The starting design is a 121-residue nanobody directed at a DUF4288 domain-containing protein from Blastopirellula.

Target sequence: MSDPSTYFLMVELKPTADSAFNPEEVSGIFTHCFAPTGDFYEAVKMCEAAVAEQKLELVNIEWCILFDTFDWTPEDQAVHSKLRQKSIRTGEVCFGDMITWGDEDEEE

Starting nanobody: EVQLVESGGGLVKPGGSLRLSCAASGFTSPIISMAWFRQAPGKEREFVSAIDILGVTLYVDSVKGRFTISRDNAKNSLYLQMNSLRAEDTAVYYCAAVGRNRGRNSDYDYWGQGTLVTVSS

Predicted complex (target, then binder):
Amino acid sequence: MSDPSTYFLMVELKPTADSAFNPEEVSGIFTHCFAPTGDFYEAVKMCEAAVAEQKLELVNIEWCILFDTFDWTPEDQAVHSKLRQKSIRTGEVCFGDMITWGDEDEEE
Amino acid sequence: EVQLVESGGGLVKPGGSLRLSCAASGFTSPIISMAWFRQAPGKEREFVSAIDILGVTLYVDSVKGRFTISRDNAKNSLYLQMNSLRAEDTAVYYCAAVGRNRGRNSDYDYWGQGTLVTVSS
């Protein structure tokens, strides 16, 4: 019972002019992240701050759950465990790989 | 208009395999999440598996280790590889999708017509 609680989030982001993403080419970004807290409101606030620090805009939180309540496959658990442990170790929100969406991907 | 079309259903003996496909068309923005549901005769529709745009998967306990969900974001296609099939897997399988800027919660906005899977001796 000593493993810290973390929230696992799936978020939609949008670039600003100051971000690493070109807002004329990238309309939106989807990513997962971990927030190293067991408090829902704290997790949301931490995520908002981390997004702003990257010069991105938080458009929506698609879902936000405690990591241990999510029903992982063993393969997915192993993949996400590394990012989660990094978040715990640093005390910071850690983002996974980002999938961008934009005019270049206009057709599905 | 948005369409989801399932295929790949059929009759198979217990222990057999089937691969279901779902082709999505008419979406103008990214599909956030796609899922398989199933409905056996006389029962309520039940969740089977889901996969989000980033590849995170979820399975109902009864299919874990036997079914594998996957998606091809470029084609907007969803797949369900079903192995070690059992009689209780007999159902109409539905493809479902959630798009960007939809209603509340994790409710699915779009549904296919279904494909029948029959597992019989």

Every structure and binding effect described here is computed rather than measured. Residues are numbered sequentially along each chain, not by an antibody scheme.

The nanobody lays CDR2 across the target's strands, with Leu54 among hydrophobic side chains and Ile53 and Val56 alongside. Its Asp52 and Thr57 hydrogen-bond to target His32 and Asp76, respectively, while Pro30 and Ile32 of CDR1 meet target Phe30. Salt bridges join binder Arg100 to target Glu12, binder Arg102 to target Glu62, and binder Lys64 to target Asp71, which also lies near the like charge of binder Asp61.

The first mutant, L54R, replaces the CDR2 leucine that nestles among target Met10, Phe30, Thr31, His32 and Ile99. It is predicted to associate with the target less readily than the starting design. No reliable bound structure emerges, but a charged side chain probably suits this largely nonpolar patch poorly.

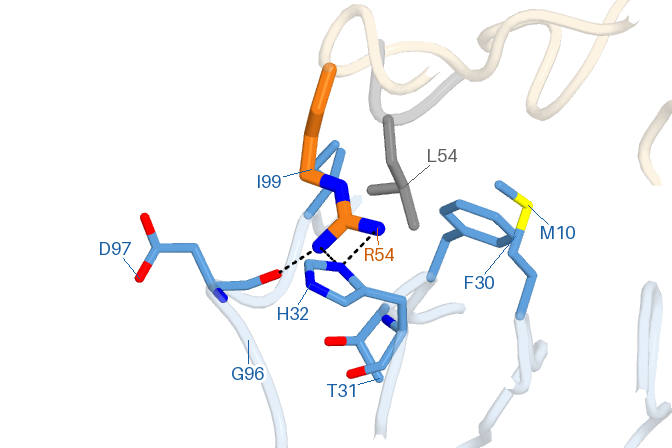
L54R near target Met10, Phe30, His32 and Ile99, with the old side chain gray, the new one orange and target residues blue. In every panel, a dashed line is a polar contact in that particular model; the discussion ignores those that don't recur across predictions.

T28V alters a CDR1 threonine that only grazes target Trp101. The substitution is roughly neutral for predicted affinity, and the starting design remains the current lead. Val28 makes no lasting contact, suggesting that this position contributes little.

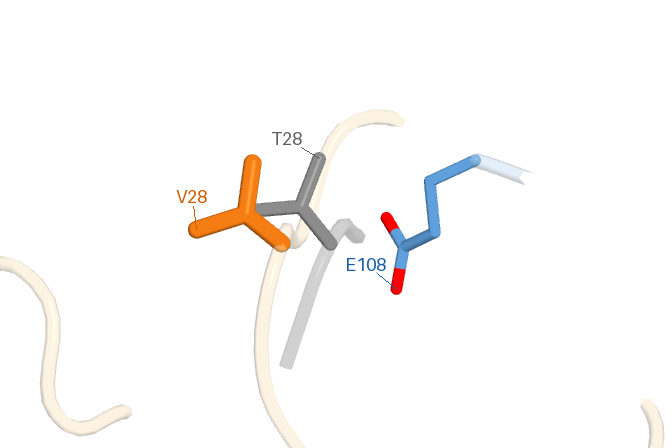
T28V, shown with target Glu108.

D52G removes the CDR2 side chain that rests on target Met10 and hydrogen-bonds to target His32. With the current lead as reference, predicted affinity decreases. The mutant cannot be placed on the target with confidence; losing the hydrogen bond and loosening the loop are both plausible causes.

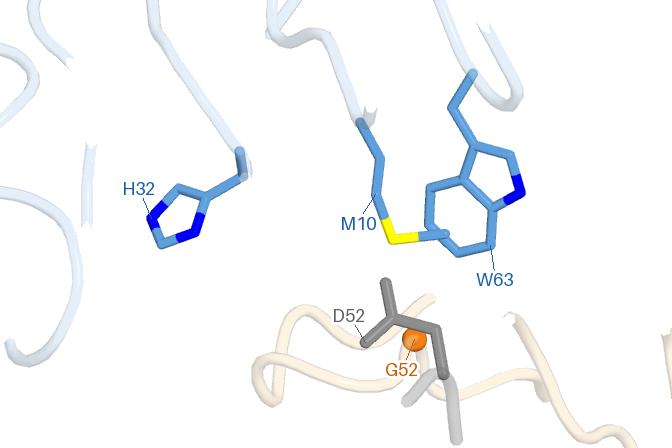
D52G beside target Met10, His32 and Trp63.

Y59V shrinks a CDR2 residue lying against target Thr73. With this mutation, the binder is expected to bind about as strongly as the current lead, which stays unchanged. Val59 just brushes target Asp71, while binder Val56 and Leu58 gain contacts with target His80 and Trp63, respectively. These may offset the missing ring.

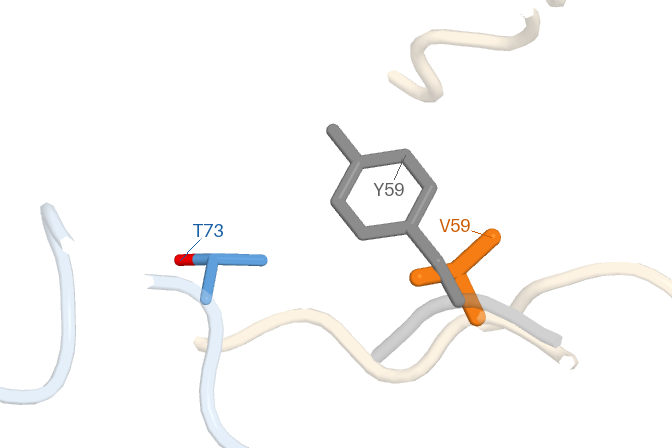
Y59V beside target Thr73.

L54Y+V56E changes both the leucine on the patch around target Met10 and the nearby valine that touches target Phe8, His32 and Phe70. Next to the current lead, this mutant is predicted to bind worse, and its placement is uncertain. Tyrosine may crowd the patch, or glutamate may sit badly among aromatic rings, but the two effects cannot be separated.

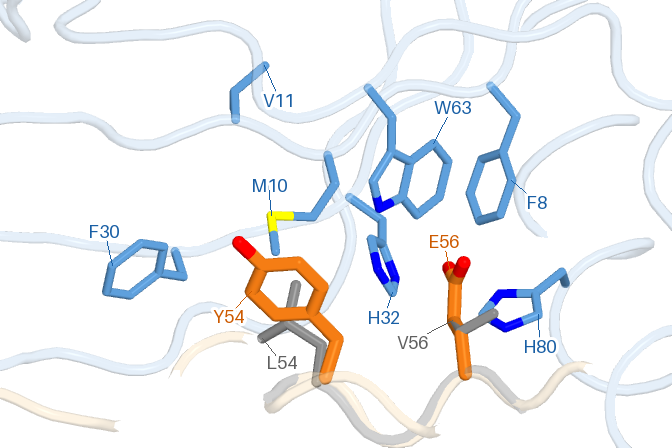
L54Y+V56E laid onto the earlier design's pose, near target Phe8, Met10, Phe30, His32 and Trp63.

L58Q puts an amide in place of a CDR2 leucine that has no consistent target contact. Judged against the current lead, it confers greatly improved predicted binding and is carried forward. Gln58 settles against target Phe70, and binder Asp52 now meets target Trp63. A polar side chain may better suit a partly exposed position, though these modest contact changes hardly explain so large a gain.

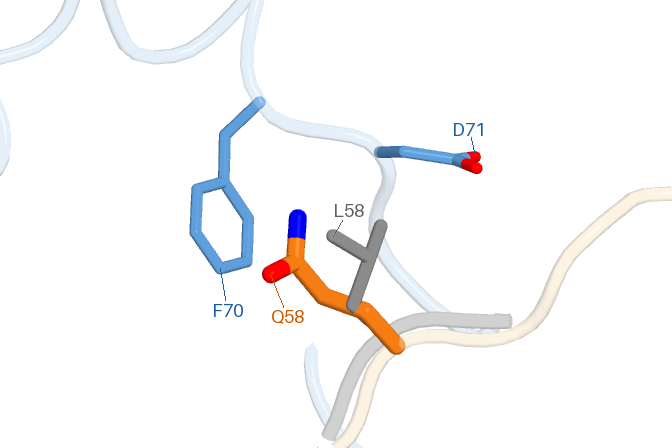
L58Q beside target Phe70 and Asp71.

D52N removes the charge from the aspartate that now hydrogen-bonds to target His32 and touches target Trp63. The mutant is predicted to associate less readily than the current lead. Asn52 lies against target Met10 without the hydrogen bond, and binder Gln58 leaves target Phe70, although binder Asp61 also moves clear of target Asp71. Since asparagine is similar in size, the carboxylate itself seems to matter.

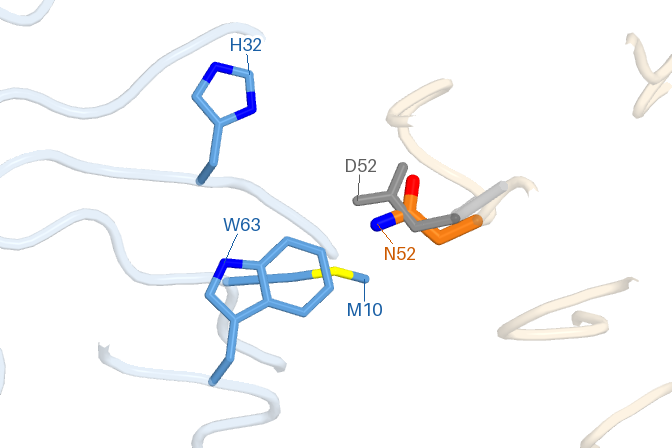
D52N with target Met10, His32 and Trp63.

S29R lengthens a CDR1 residue that sits against target Trp101. The substitution enhances predicted affinity and joins L58Q in the current lead. Arg29 keeps the tryptophan contact, which binder Arg100 gives up, and forms a salt bridge with target Glu12. Arginine probably fits because its stem can lie along the ring while its tip reaches the acid.

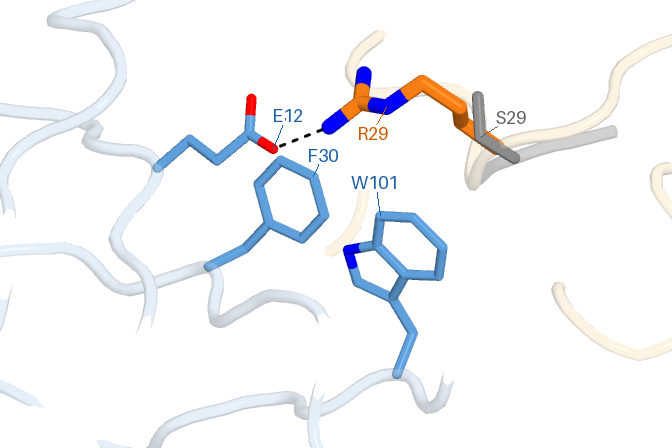
S29R among target Glu12, Phe30 and Trp101.

L54V+Q58I shortens the leucine spanning the patch from target Met10 to Ile99 and replaces the glutamine on target Phe70. Relative to the current lead, computed affinity falls sharply. Ile58 still touches target Phe70, but Val54 no longer reaches target Ile99. Neighboring contacts rearrange, with binder Asp52 shifting its hydrogen bond from target His32 to Trp63. Either mutation could be unsettling CDR2.

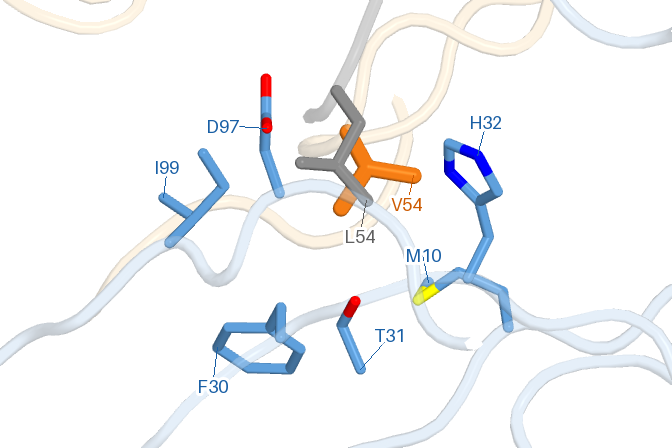
L54V with target Met10, Phe30, His32 and Ile99.

R29S+L54F removes the arginine that engages target Glu12 and Trp101, and puts a ring in place of the leucine on the hydrophobic patch. So altered, the binder is expected to bind less strongly than the current lead. Phe54 keeps all of leucine's partners, whereas Ser29 retains only target Trp101. The lost salt bridge is the likelier cause, given the earlier result for S29R alone.

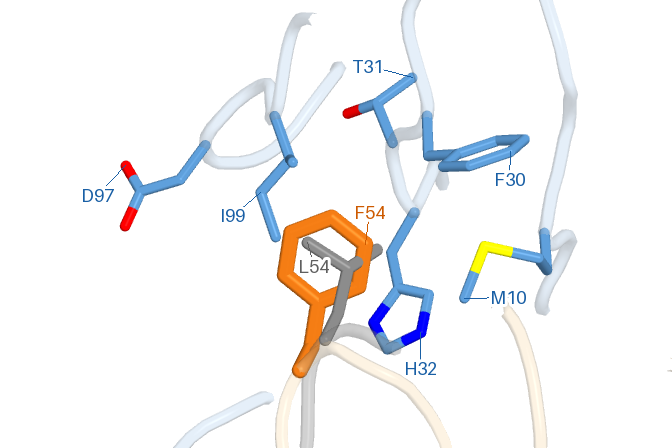
L54F with target Met10, Phe30, His32 and Ile99.

I32L moves the branch point of a CDR1 side chain that contacts target Phe30 and Glu62. Next to the current lead, the mutant binds worse in the prediction. Leu32 touches the same residues, so the contacts do not explain the loss.

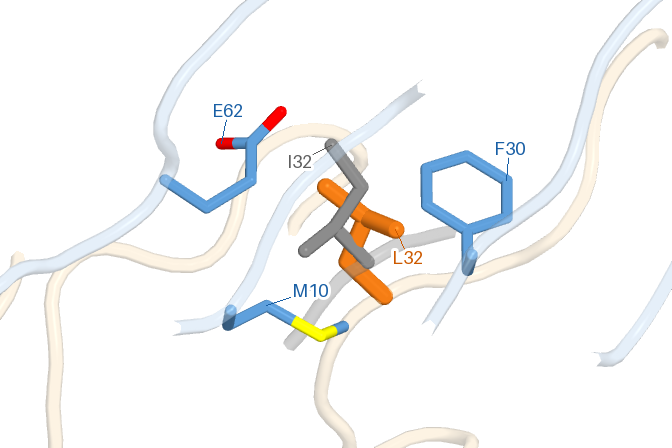
I32L near target Met10, Phe30 and Glu62.

P30H replaces the CDR1 proline resting on target Phe30 and Trp101. Judged against the current lead, it diminishes predicted binding. Histidine touches both rings too, so the difference may lie in proline's compact shape or its restraint of the backbone.

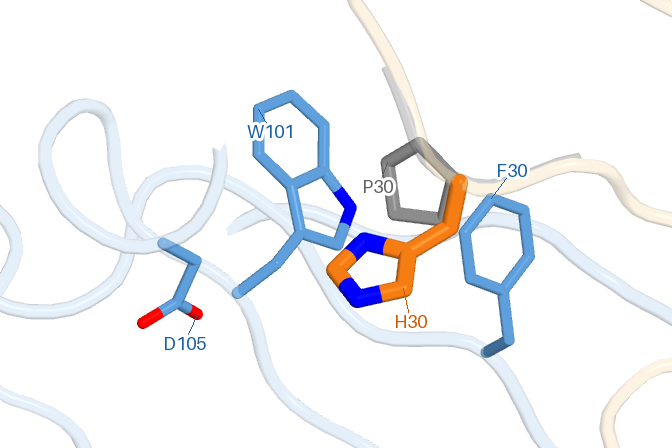
P30H near target Phe30, Trp101 and Asp105.

P30Y swaps the same proline, still against target Phe30 and Trp101, for a larger aromatic residue. This mutant is predicted to associate far less readily than the current lead. Tyr30 keeps both contacts and hydrogen-bonds to target Glu12, while binder Arg29 loses its salt bridge to that residue. The new bond appears to come at the expense of a more valuable one.

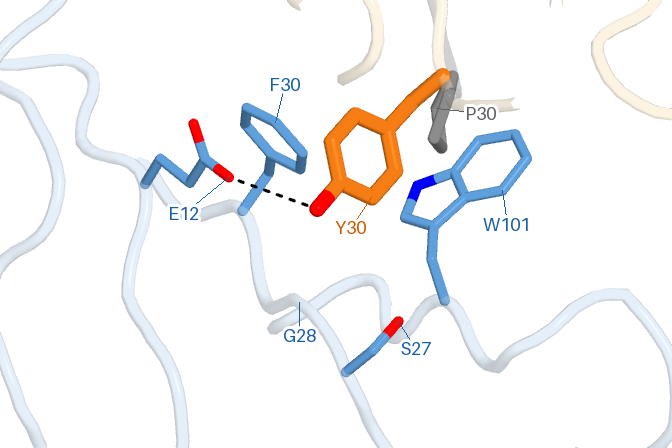
P30Y near target Glu12, Phe30 and Trp101.

P30R puts a long, charged side chain where proline meets that aromatic pair. The substitution reduces modelled affinity relative to the current lead. Arg30 holds on to target Trp101 but not Phe30, again suggesting that a compact, rigid residue fits best.

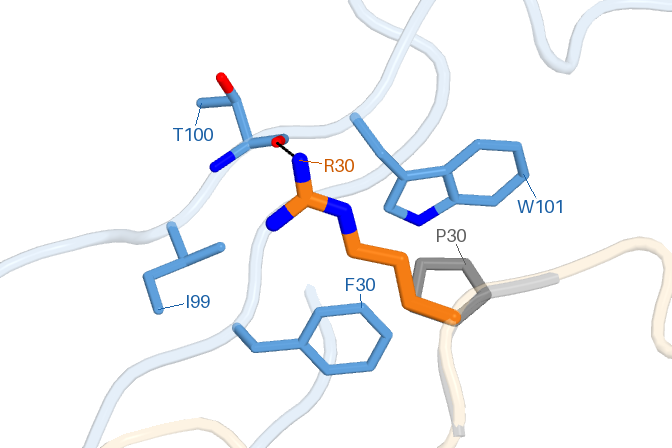
P30R near target Phe30, Ile99 and Trp101.

G55S adds a small side chain to a CDR2 glycine in only glancing contact with target Asp76. Predicted affinity is roughly maintained, and the current lead keeps its glycine. Ser55 has the same marginal contact, so it seems to be tolerated without adding anything.

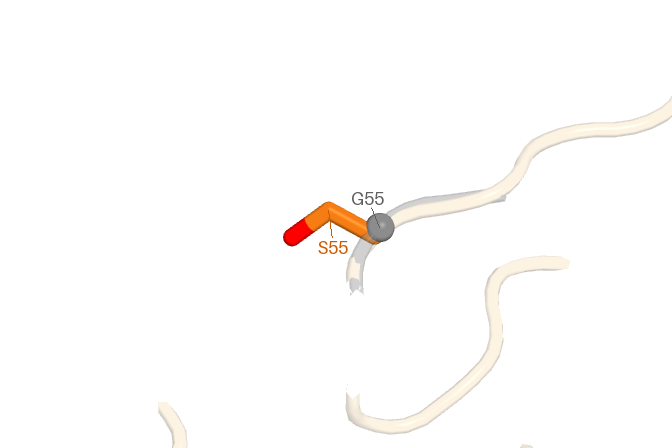
G55S, with no target residue close enough to be drawn.

L54F now comes alone, replacing the leucine among target Met10, Phe30, Thr31, His32 and Ile99. The binder is expected to bind about as strongly as the current lead, and the mutation is not kept. Phe54 covers the same residues, binder Ile32 and Asp52 gain contact with target Met10, and binder Ile53 shifts from target Phe30 to Ile99. The patch apparently accepts a larger hydrophobe, which points to R29S as the liability in R29S+L54F.

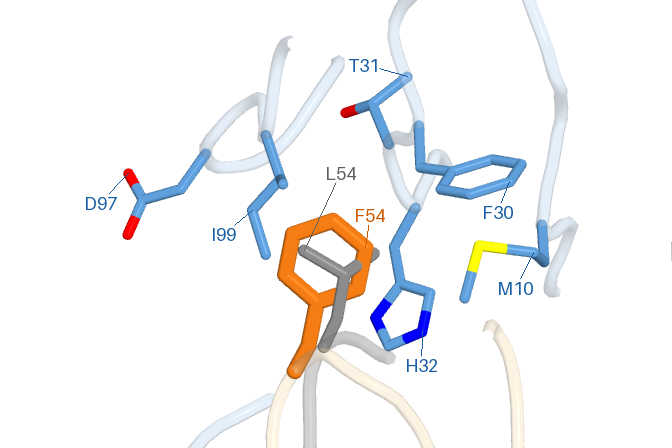
L54F among target Met10, Phe30, Thr31, His32 and Ile99.

L54V, also alone, shortens that leucine on the same patch. Compared with the current lead, the mutant is predicted to bind worse. Val54 retains target Met10 and His32 but loses Phe30, Thr31 and Ile99. Hydrophobicity is probably not enough without the reach to fill the site.

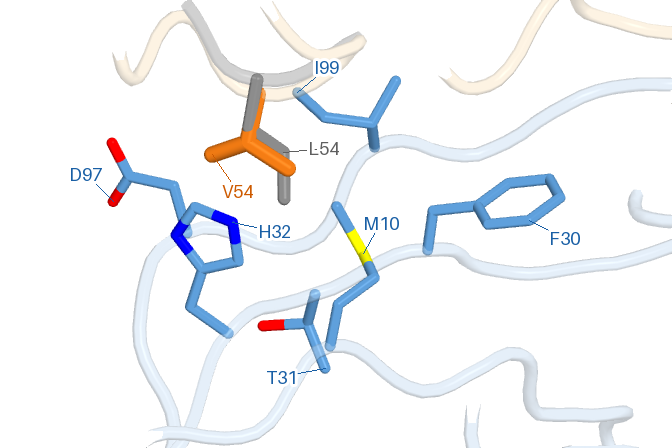
L54V among target Met10, Phe30, Thr31, His32 and Ile99.

P30A+Y59N replaces the proline on target Phe30 and Trp101 together with the tyrosine on target Thr73. Against the current lead, the pair confers weaker predicted binding. Ala30 keeps both ring contacts, but Asn59 only skims target Asp71 and Thr73, and binder Arg29 loses its salt bridge to target Glu12. Proline may help to aim that arginine, though neither mutation can be blamed alone.

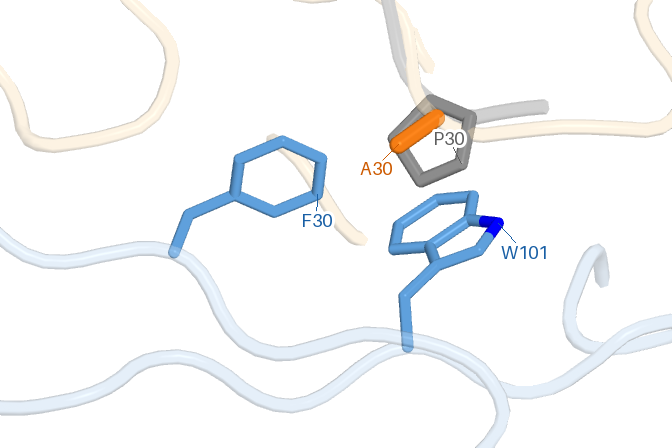
P30A beside target Phe30 and Trp101.

D52E+N101Y lengthens the acid that engages target His32 and Trp63 and replaces a CDR3 asparagine with no stable contact. The mutant is predicted to associate more readily than the current lead, and both mutations are kept. Glu52 preserves aspartate's contacts, while Tyr101 lies against target Trp63 and makes a backbone hydrogen bond to target Glu62. Binder Gln58 leaves target Phe70, and binder Asp61 is no longer close to target Asp71. The added CDR3 contacts are a plausible source of the gain, but neither mutation is tested alone.

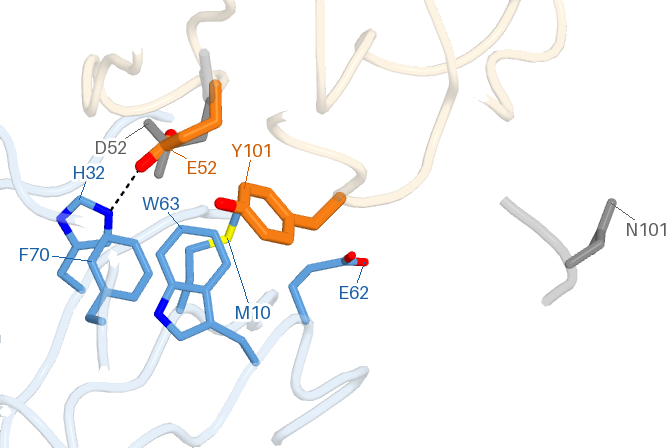
D52E+N101Y with target Met10, His32, Glu62, Trp63 and Phe70.

The best design overall carries S29R+D52E+L58Q+N101Y and is predicted to bind far better than the starting nanobody. Its interface is modelled with moderate confidence. Target Asp71 now lies against binder Gln58 and forms a salt bridge with binder Arg104.

Final nanobody: EVQLVESGGGLVKPGGSLRLSCAASGFTRPIISMAWFRQAPGKEREFVSAIEILGVTQYVDSVKGRFTISRDNAKNSLYLQMNSLRAEDTAVYYCAAVGRYRGRNSDYDYWGQGTLVTVSS

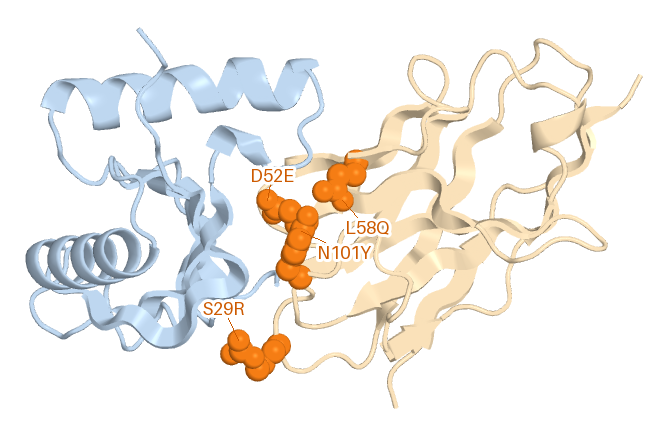
The final complex, with the target pale blue, the binder pale orange and the side chains that differ from the start as orange spheres.

For this target, the predictions favor a hydrophobic center with well-placed polar partners around it. Binder position 54 needs a sizeable nonpolar side chain, leucine or phenylalanine, to cover the strands around target Met10, Phe30 and Ile99. Position 52 does best with an acid that hydrogen-bonds to target His32, and position 58 strongly prefers glutamine to leucine. In CDR1, the favored residues are Arg29 for target Glu12, with Pro30 and Ile32 against target Phe30. Binder Tyr101 on target Trp63 is supported in combination with binder Glu52.

The predictions argue against arginine or valine at binder position 54, glycine or asparagine at 52, leucine at 32, and replacing Pro30, especially with tyrosine. Binder positions 28, 55 and 59 each tolerate the single mutation tried there, with no evident predicted benefit.